Scientist: The target is a cytochrome c domain-containing protein from Pseudomonadota, with the sequence: MKFTVRPLFITFAMVSVLSACGDSLNSADANNAKAVALGEKLYAAKCAECHGKNLEGQPEWRSLKEDGTLPAPPHDDSGHTWHHDDQLLFKYTKLGGAGIAPPSFKSAMPAFGADLSDSDIWAVLSYIKSRWSPQAQARQAQLNKQP

The starting minibinder is: MKLPENFSKEDKEAYKAIVDRIDARREAIRNAGENTLESIEAISRLYTRLEEILYKYARMAAF

Co-folded model of the target and the binder:
């Protein structure tokens, strides 16, 4: 005597999601601790030589050098990075100054799109934002809401 | 301070004056020990004026 019916439990336990594949960043967020930690490492490796380990920029950054370029500005409150919205900051980092600025402006800011992924660029920007005062962050957030 | 040679004398002077105003406002923030949204917005407007000068000549030179 044999029963041919076997109870099959098809565990529908798969849908959980896919967050693990979604580690890519698509925005700058000073409150995302993982993004900020990655951004700090990338900033030290790729940005700090010009923009300063403490985001302080170069001396006399508002005056032309002999080669006709401006020195790297500060990325802290004392500069003007927080005066620009996220999309502009992303494009500047990815395409470089020459990719964005009119031809009459010489820029020494390289394009990082070949060296850094888009997610890496968002991580760097998340780190930079995390170093701003709350007031500079609030001002910059207003710029991001404008159409 | 060295600015692009195609800037007019008036725009070079305006640029330098705006930089001095930004520096004075940042010094006042350091001395007062407070950084307010109003003070940051005032500095932001000064940077807008600086950028307008810079891009005025960039657009003209593009022709």
């Amino acid at each position: 005597m044999k029963f041919t019916v076997r109870p099959l439990f098809i565990t529908f336990a798969m849908v959980s999601v896919l967050s693990a594949c979604g580690d890519s960043l698509n925005s700058a967020d000073a409150n995302n601790a993982k993004a900020v930690a990655l951004g700090e490492k990338l900033y030290a490796a790729k940005c700090a030589e010009c923009h300063g380990k403490n985001l302080e920029g170069q001396p006399e950054w508002r005056s032309l050098k002999e080669d006709g370029t401006l020195p790297a500005p500060p990325h802290d409150d004392s500069g003007h990075t927080w005066h620009h919205d996220d999309q502009l900051l992303f494009k500047y980092t990815k395409l470089g100054g020459a990719g964005i600025a009119p031809p009459s402006f010489k820029s020494a800011m390289p394009a990082f799109g070949a060296d850094l992924s888009d997610s890496d660029i968002w991580a760097v920007l998340s780190y930079i934002k995390s170093r701003w005062s709350p007031q500079a962050q609030a001002r910059q957030a207003q710029l991001n809401k404008q159409p | 301070m060295k600015l692009p040679e195609n800037f007019s004398k008036e725009d070079k002077e305006a640029y330098k004056a705006i930089v001095d105003r930004i520096d004075a406002r940042r010094e006042a923030i350091r001395n007062a020990g407070e950084n307010t949204l109003e003070s940051i917005e005032a500095i932001s407007r000064l940077y807008t004026r600086l950028e307008e000068i810079l891009y005025k000549y960039a657009r003209m030179a593009a022709f």

Colleague: All structures and binding outcomes here are predicted by computer, not measured in a laboratory.

Scientist: The first trial makes the binder substitution Phe63Met. What happens?

Colleague: Phe63 ends the binder's tail and has no stable contact with the target. The variant ranks better and becomes the baseline. Methionine finds no lasting partner either, while binder Asn35 loses its hydrogen bond to target Asp77 and binder Tyr55 leaves target Phe105. The contacts don't explain the gain.

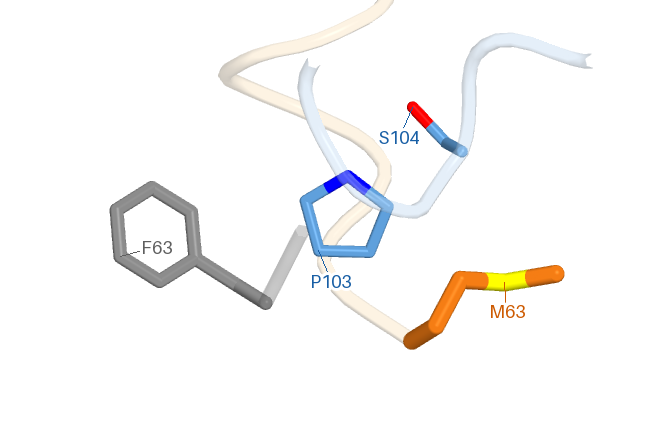
Phe63Met, with the old binder laid onto the new pose, shows the old side chain in gray, the new in orange, and target Pro103 and Ser104 in blue. Only one of the repeated predictions is pictured each time, with dashes for its possible hydrogen bonds; a bond that most other predictions lack is treated as absent in the text.

Scientist: What about Glu51Gln?

Colleague: Glu51, in the binder's second helix, hydrogen-bonds to target His83 and His84. By the model, this variant is far less likely to bind, and it has no reliable placement on the target. Glutamine is nearly the same size but neutral, which suggests that these histidines favor a negatively charged partner.

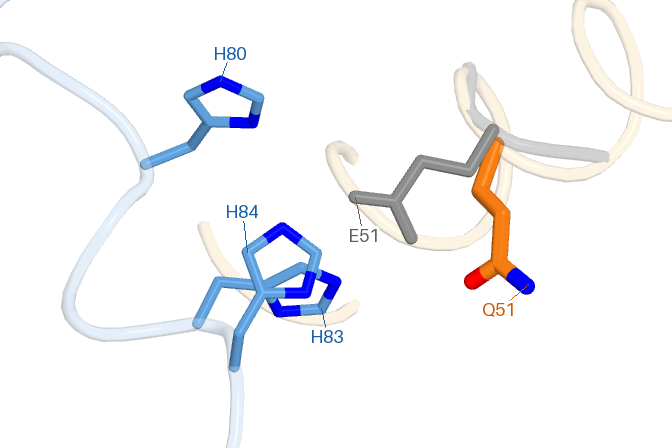
Glu51Gln is laid onto the earlier pose beside target His80, His83 and His84.

Scientist: And Asp23Trp + Glu51Gln?

Colleague: Asp23, in the first helix, forms a salt bridge with target Arg62, and Glu51 bonds to the histidines. The pair ranks far worse, with no trustworthy complex. Glu51Gln does that alone, so the tryptophan's effect is unknown, except that it brings no rescue.

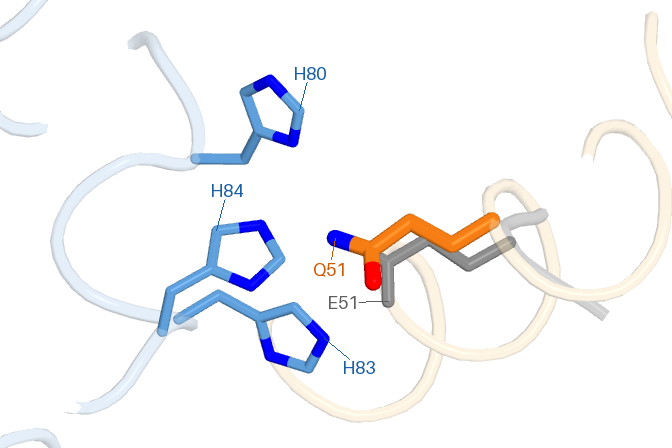
Glu51Gln from this pair is laid onto the earlier pose near target His80, His83 and His84.

Scientist: How does Pro4Ile + Arg26Leu fare?

Colleague: Pro4, in the binder's opening loop, rests against target Leu64. Arg26, in the first helix, touches target Asp77 and Ser78 and hydrogen-bonds to the Asp77 backbone. This design ranks far worse, and its position is uncertain. Leucine cannot supply that bond, and removing proline may loosen the loop; either could be responsible.

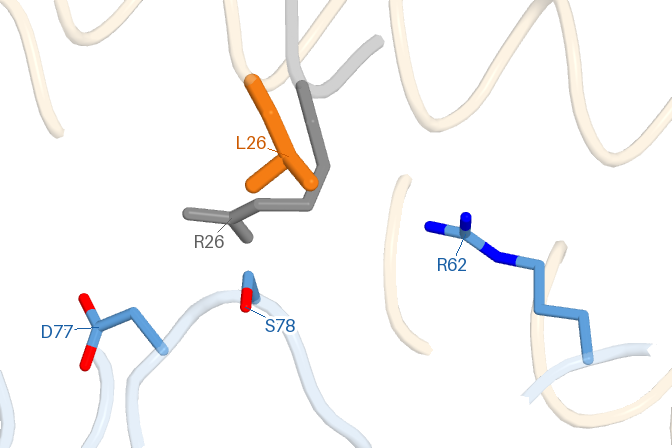
Arg26Leu appears with target Arg62, Asp77 and Ser78.

Scientist: What does Glu51Arg do?

Colleague: It replaces the glutamate facing target His83 and His84, and the model finds binding far less likely. No dependable arrangement emerges. With both a neutral and a positive replacement faring badly, the likely requirement is the carboxylate, which accepts hydrogen bonds well and would attract a protonated histidine.

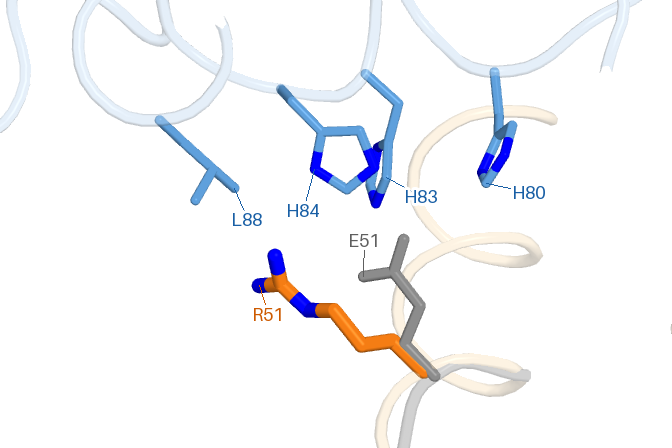
Glu51Arg is laid onto the earlier pose by target His80, His83, His84 and Leu88.

Scientist: What comes of Ile40Phe + Met60Leu?

Colleague: Ile40, in the second helix, lies against target Trp82, Gln135 and Arg139, while Met60 in the tail has no regular partner. The design ranks better, and both substitutions join the baseline. Phe40 keeps those neighbors and adds target Asp77 and Ala136; Leu60 stays unengaged. Binder Ser44, Tyr47 and Tyr55 lose contact with target Trp82, Trp61 and Pro102, respectively. The larger ring plausibly fills its site better, but this trial cannot divide the credit.

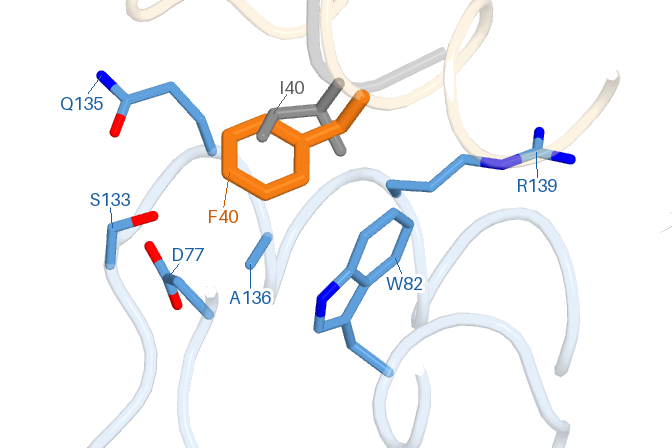
Ile40Phe sits among target Asp77, Trp82, Ser133, Gln135, Ala136 and Arg139.

Scientist: And Ala61Gln?

Colleague: Ala61, in the tail, makes no consistent contact. The variant ranks about the same, so the baseline stands. Glutamine only grazes target Ser104, and binder Tyr55 regains target Pro102. Such marginal contact apparently adds little.

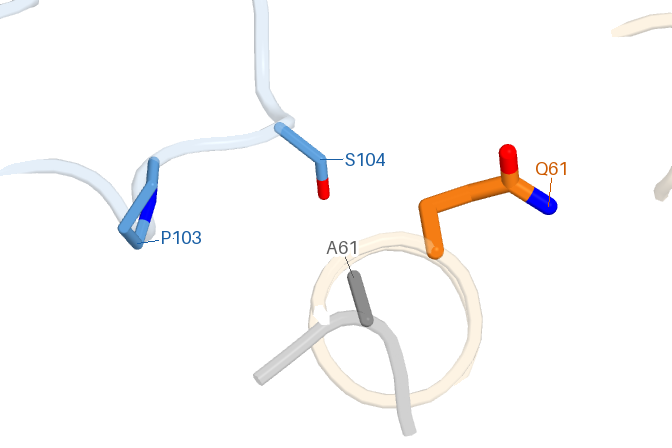
Ala61Gln is shown near target Pro103 and Ser104.

Scientist: The next trial is Lys2Val + Asp23Ala. What is at stake?

Colleague: Lys2 hydrogen-bonds through its backbone to target Ser63 and Leu64, and also leans on Leu64. Asp23 pairs with target Arg62. This variant is far less likely to bind, by the model, and cannot be placed with confidence. Valine could still make backbone bonds, whereas alanine cannot form a salt bridge, so Asp23Ala is the likelier cause, though it isn't isolated.

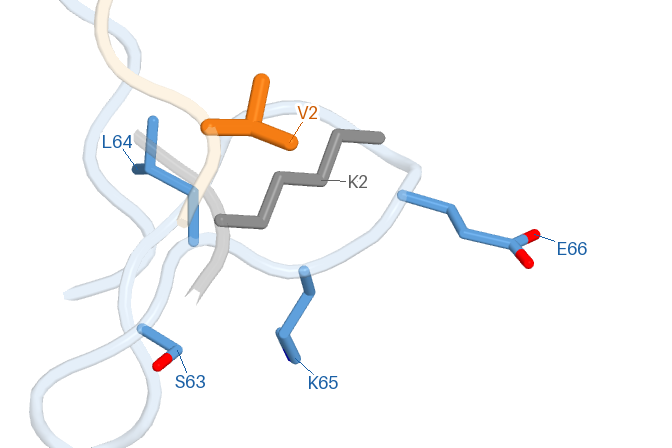
Lys2Val lies beside target Ser63, Leu64, Lys65 and Glu66.

Scientist: What about Asp23Asn alone?

Colleague: That changes only the residue bridging to target Arg62. It ranks far worse, leaving no credible complex to inspect. Asparagine keeps aspartate's approximate shape and can hydrogen-bond, so the negative charge is probably what matters opposite the arginine.

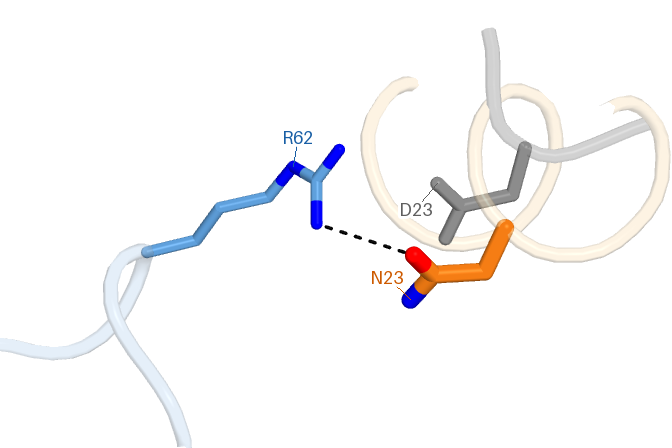
Asp23Asn is drawn with target Arg62.

Scientist: How about Tyr57Trp + Ala61Arg?

Colleague: Tyr57, late in the second helix, just brushes target Ser104, and Ala61 is unengaged. By the model, binding is about as likely as before, and neither substitution is kept. Trp57 has no stable contact, while Arg61 hydrogen-bonds to the backbone of target Ser104. Binder Ser44, Tyr47 and Tyr55 gain packing, but Glu51 loses its bond to target His83. The gains and losses may cancel.

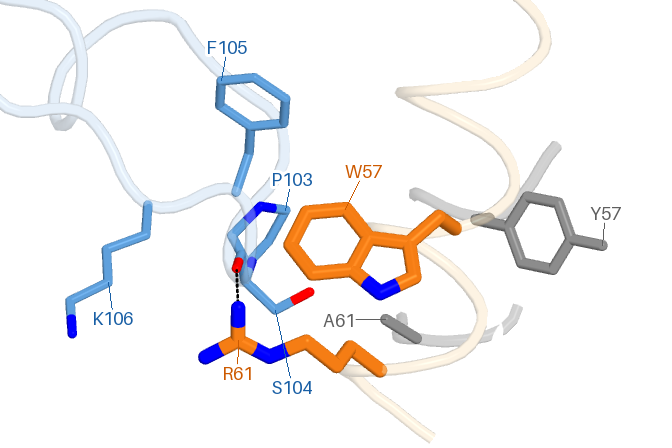
Tyr57Trp + Ala61Arg appears alongside target Pro103, Ser104, Phe105 and Lys106.

Scientist: What happens with Glu41Asp?

Colleague: Glu41, in the second helix, hydrogen-bonds to target Gln142. The substitution ranks worse. The shorter aspartate instead forms a salt bridge with target Arg139, and binder Ser44 stops packing against that arginine. Glutamate's reach seems to suit this spot, and a new salt bridge need not repay the contacts it displaces.

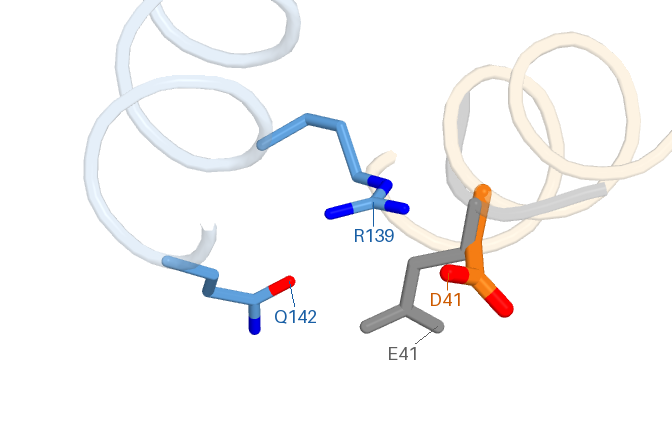
Glu41Asp is shown with target Arg139 and Gln142.

Scientist: And Leu37Tyr + Glu41Gln?

Colleague: Leu37, early in the second helix, sits against target Ala138, Arg139 and Gln142, and Glu41 bonds to that same glutamine. The model rates this pair less likely to bind. Tyr37 keeps target Ala138 and Arg139, and Gln41 also settles against Arg139, displacing or at least replacing binder Ser44 there. Both new residues miss target Gln142, which may outweigh contacts gained farther along the binder's helix. Their separate effects are unknown.

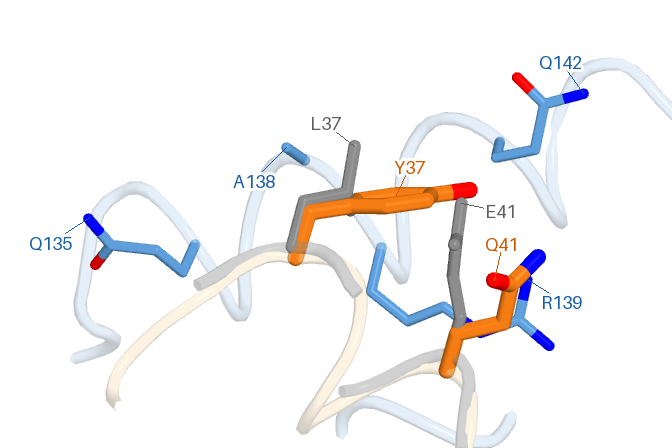
Leu37Tyr + Glu41Gln is drawn beside target Gln135, Ala138, Arg139 and Gln142.

Scientist: What does Phe40Leu show?

Colleague: Phe40 contacts target Asp77, Trp82, Gln135, Ala136 and Arg139. With leucine, the design ranks worse. Leu40 keeps all but Asp77, and binder Asn35 and Ala58 pick up target Ser133 and Phe105, respectively. Neither leucine nor the original isoleucine reaches Asp77, supporting the idea that the broad aromatic ring spans this site better.

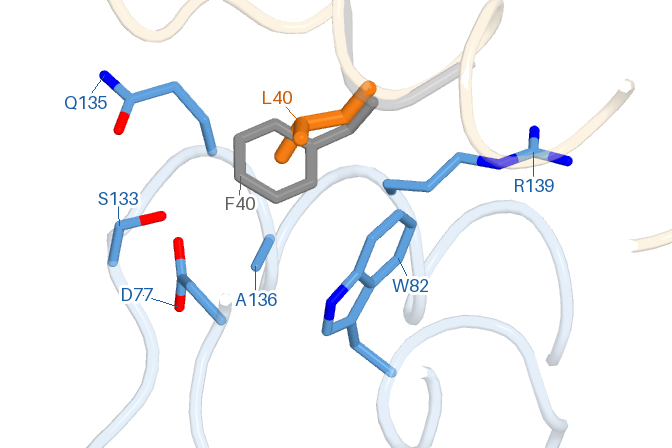
Phe40Leu sits among target Asp77, Trp82, Ser133, Gln135, Ala136 and Arg139.

Scientist: Where does Tyr47Asn + Tyr57Trp land?

Colleague: Tyr47, midway along the second helix, lies against target His80 and His83, while Tyr57 skims target Ser104. The pair ranks far worse and yields no reliable placement. Tyr57Trp is tolerated alongside Ala61Arg, so suspicion falls on Tyr47Asn, whose small amide offers the histidines much less surface. That remains an inference from paired substitutions.

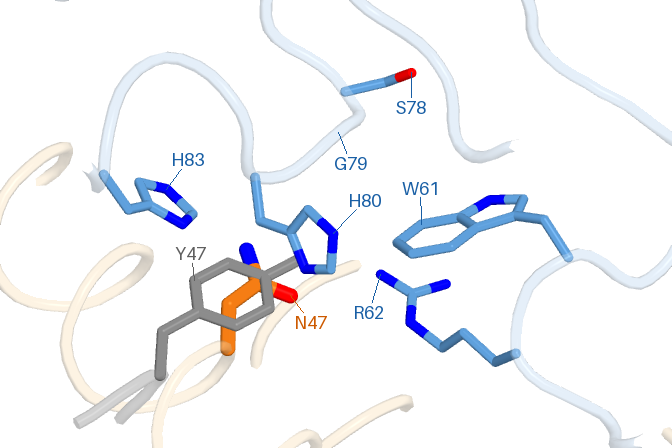
Tyr47Asn appears with target Trp61, Arg62, Ser78, Gly79, His80 and His83.

Scientist: What about Lys2His?

Colleague: Lys2 has its backbone bonds to target Ser63 and Leu64, plus packing against Leu64. The variant ranks about level, and lysine stays. Histidine preserves all of these, while binder Tyr15, Tyr47 and Tyr55 gain contacts to no evident benefit. This position seems to work mainly through its backbone.

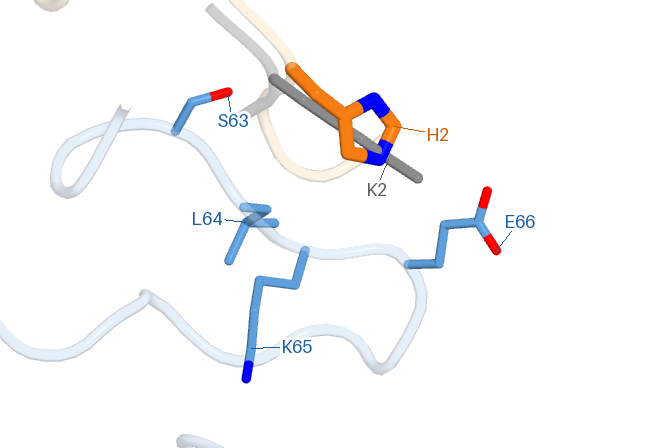
Lys2His is shown by target Ser63, Leu64, Lys65 and Glu66.

Scientist: And Ala58Gly?

Colleague: Ala58, just past the second helix, touches target Pro102. This design is more likely to bind, by the model, and becomes the baseline. Gly58 makes a backbone-to-backbone hydrogen bond with target Lys106. Binder Tyr15 bonds to the backbone of target Arg62, and binder Tyr47 and Leu54 meet target Trp61 and Leu70, respectively. Meanwhile binder Lys2 loses some contacts, and Glu51 loses its bond to target His83. The tail may be settling into a more favorable path, though with so much shifting the cause is uncertain.

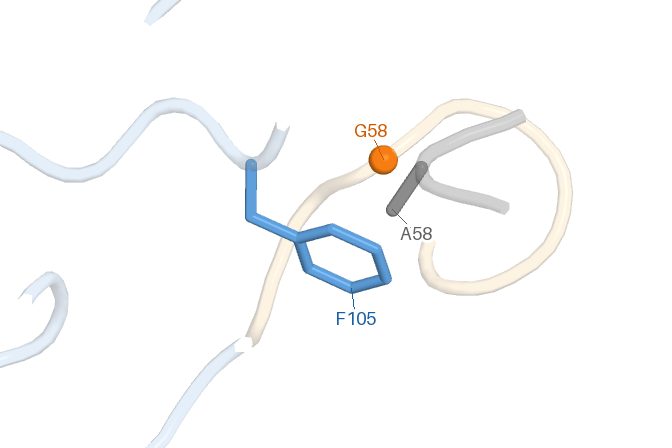
Ala58Gly is shown near target Phe105, with the old binder laid onto the new pose.

Scientist: How does Arg59Val + Ala62Ile do?

Colleague: Both are in the tail. Arg59 touches target Leu64 and Gly68 and bonds to the Gly68 backbone, but its positive charge lies near that of target Lys106. Ala62 only grazes target His80 and Tyr92. The pair ranks better and is carried forward. Val59 nestles against target Leu64 and Leu70, and Ile62 against target His84, Leu88 and Tyr92. Binder Leu60 gains a backbone bond with target Lys106 and contact with Ser107, although binder Leu54 leaves target Leu70. Less charge repulsion and more hydrophobic packing could both help; the trial doesn't separate them.

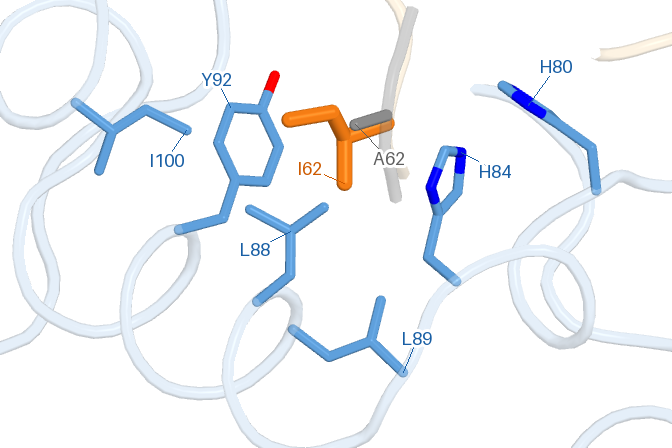
Ala62Ile sits among target His80, His84, Leu88, Leu89, Tyr92 and Ile100.

Scientist: What happens with Gly58Tyr?

Colleague: Gly58 has the backbone bond to target Lys106. The model finds the variant about equally likely to bind, so glycine remains. Tyrosine keeps that bond and adds contact with target Ser104 and Phe105. In this baseline, then, the backbone pairing seems to matter more than glycine's small size or flexibility.

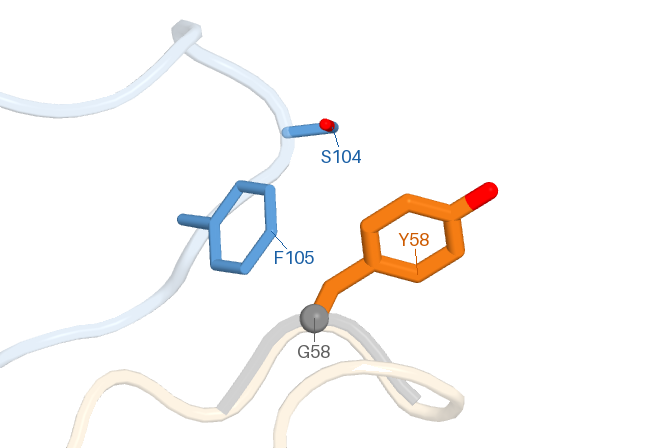
Gly58Tyr is drawn with target Ser104 and Phe105.

Scientist: And Val59Ile?

Colleague: Val59 rests against target Leu64 and Leu70. The ranking is essentially unchanged, and valine stays. Isoleucine touches the same leucines, suggesting that either branched hydrophobic side chain covers this patch adequately.

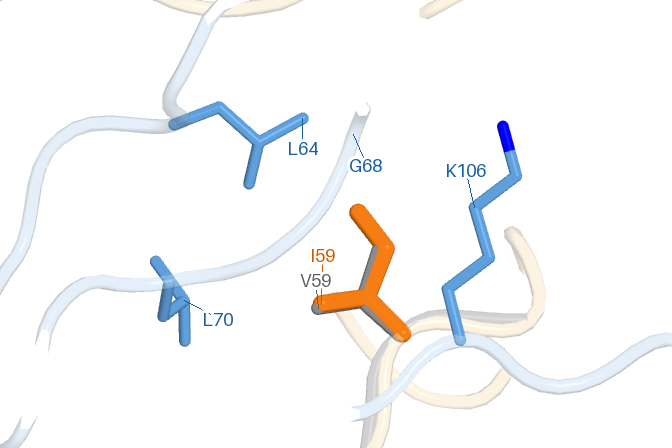
Val59Ile appears beside target Leu64, Gly68, Leu70 and Lys106.

Scientist: Which design is best overall?

Colleague: The one carrying Ile40Phe + Ala58Gly + Arg59Val + Met60Leu + Ala62Ile + Phe63Met. It ranks far better than the start, and its interface is predicted with confidence. Its sequence is: MKLPENFSKEDKEAYKAIVDRIDARREAIRNAGENTLESFEAISRLYTRLEEILYKYGVLAIM

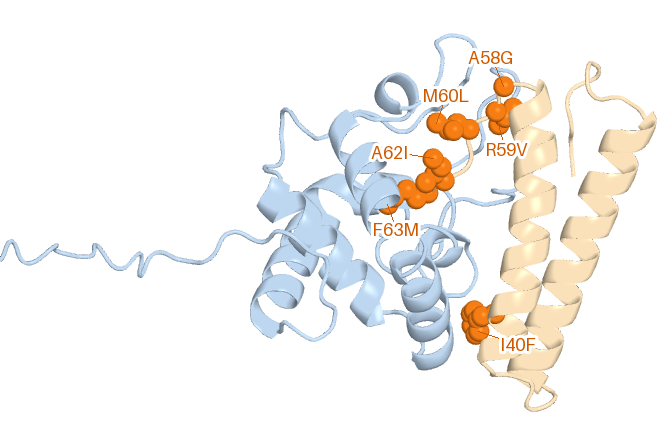
The whole final complex shows the target in pale blue and the binder in pale orange, with side chains that differ from the start as orange spheres.

Scientist: So what does this target want from a binder?

Colleague: The predictions favor acidic anchors: binder Asp23 opposite target Arg62, and binder Glu51 among the target's histidines, bonding to His80 and His84 in the final complex. They also favor an aromatic ring at binder position 40, spanning target Asp77, Trp82 and the helix bearing Arg139, and a glutamate at 41 long enough to reach target Gln142. Binder Pro4, Arg26, Leu37 and Tyr47 look worth keeping, though that evidence comes only from paired substitutions.

In the tail, the predictions favor backbone pairing with target Lys106 through positions 58 and 60, along with hydrophobic side chains: valine or isoleucine at 59, and isoleucine at 62. Binder Leu60 and Met63, unengaged when introduced, also end up in the interface, the former against target residues including Tyr92, Ile100 and Phe105, the latter against target His75, Thr81, Leu89 and Tyr92. Binder positions 2, 57 and 61 tolerate some variation.

What the predictions disfavor is neutralizing either anchor, reversing the charge at 51, or shrinking the side chain at 40 or 41. A positive charge at 59, close to target Lys106, may also be best avoided.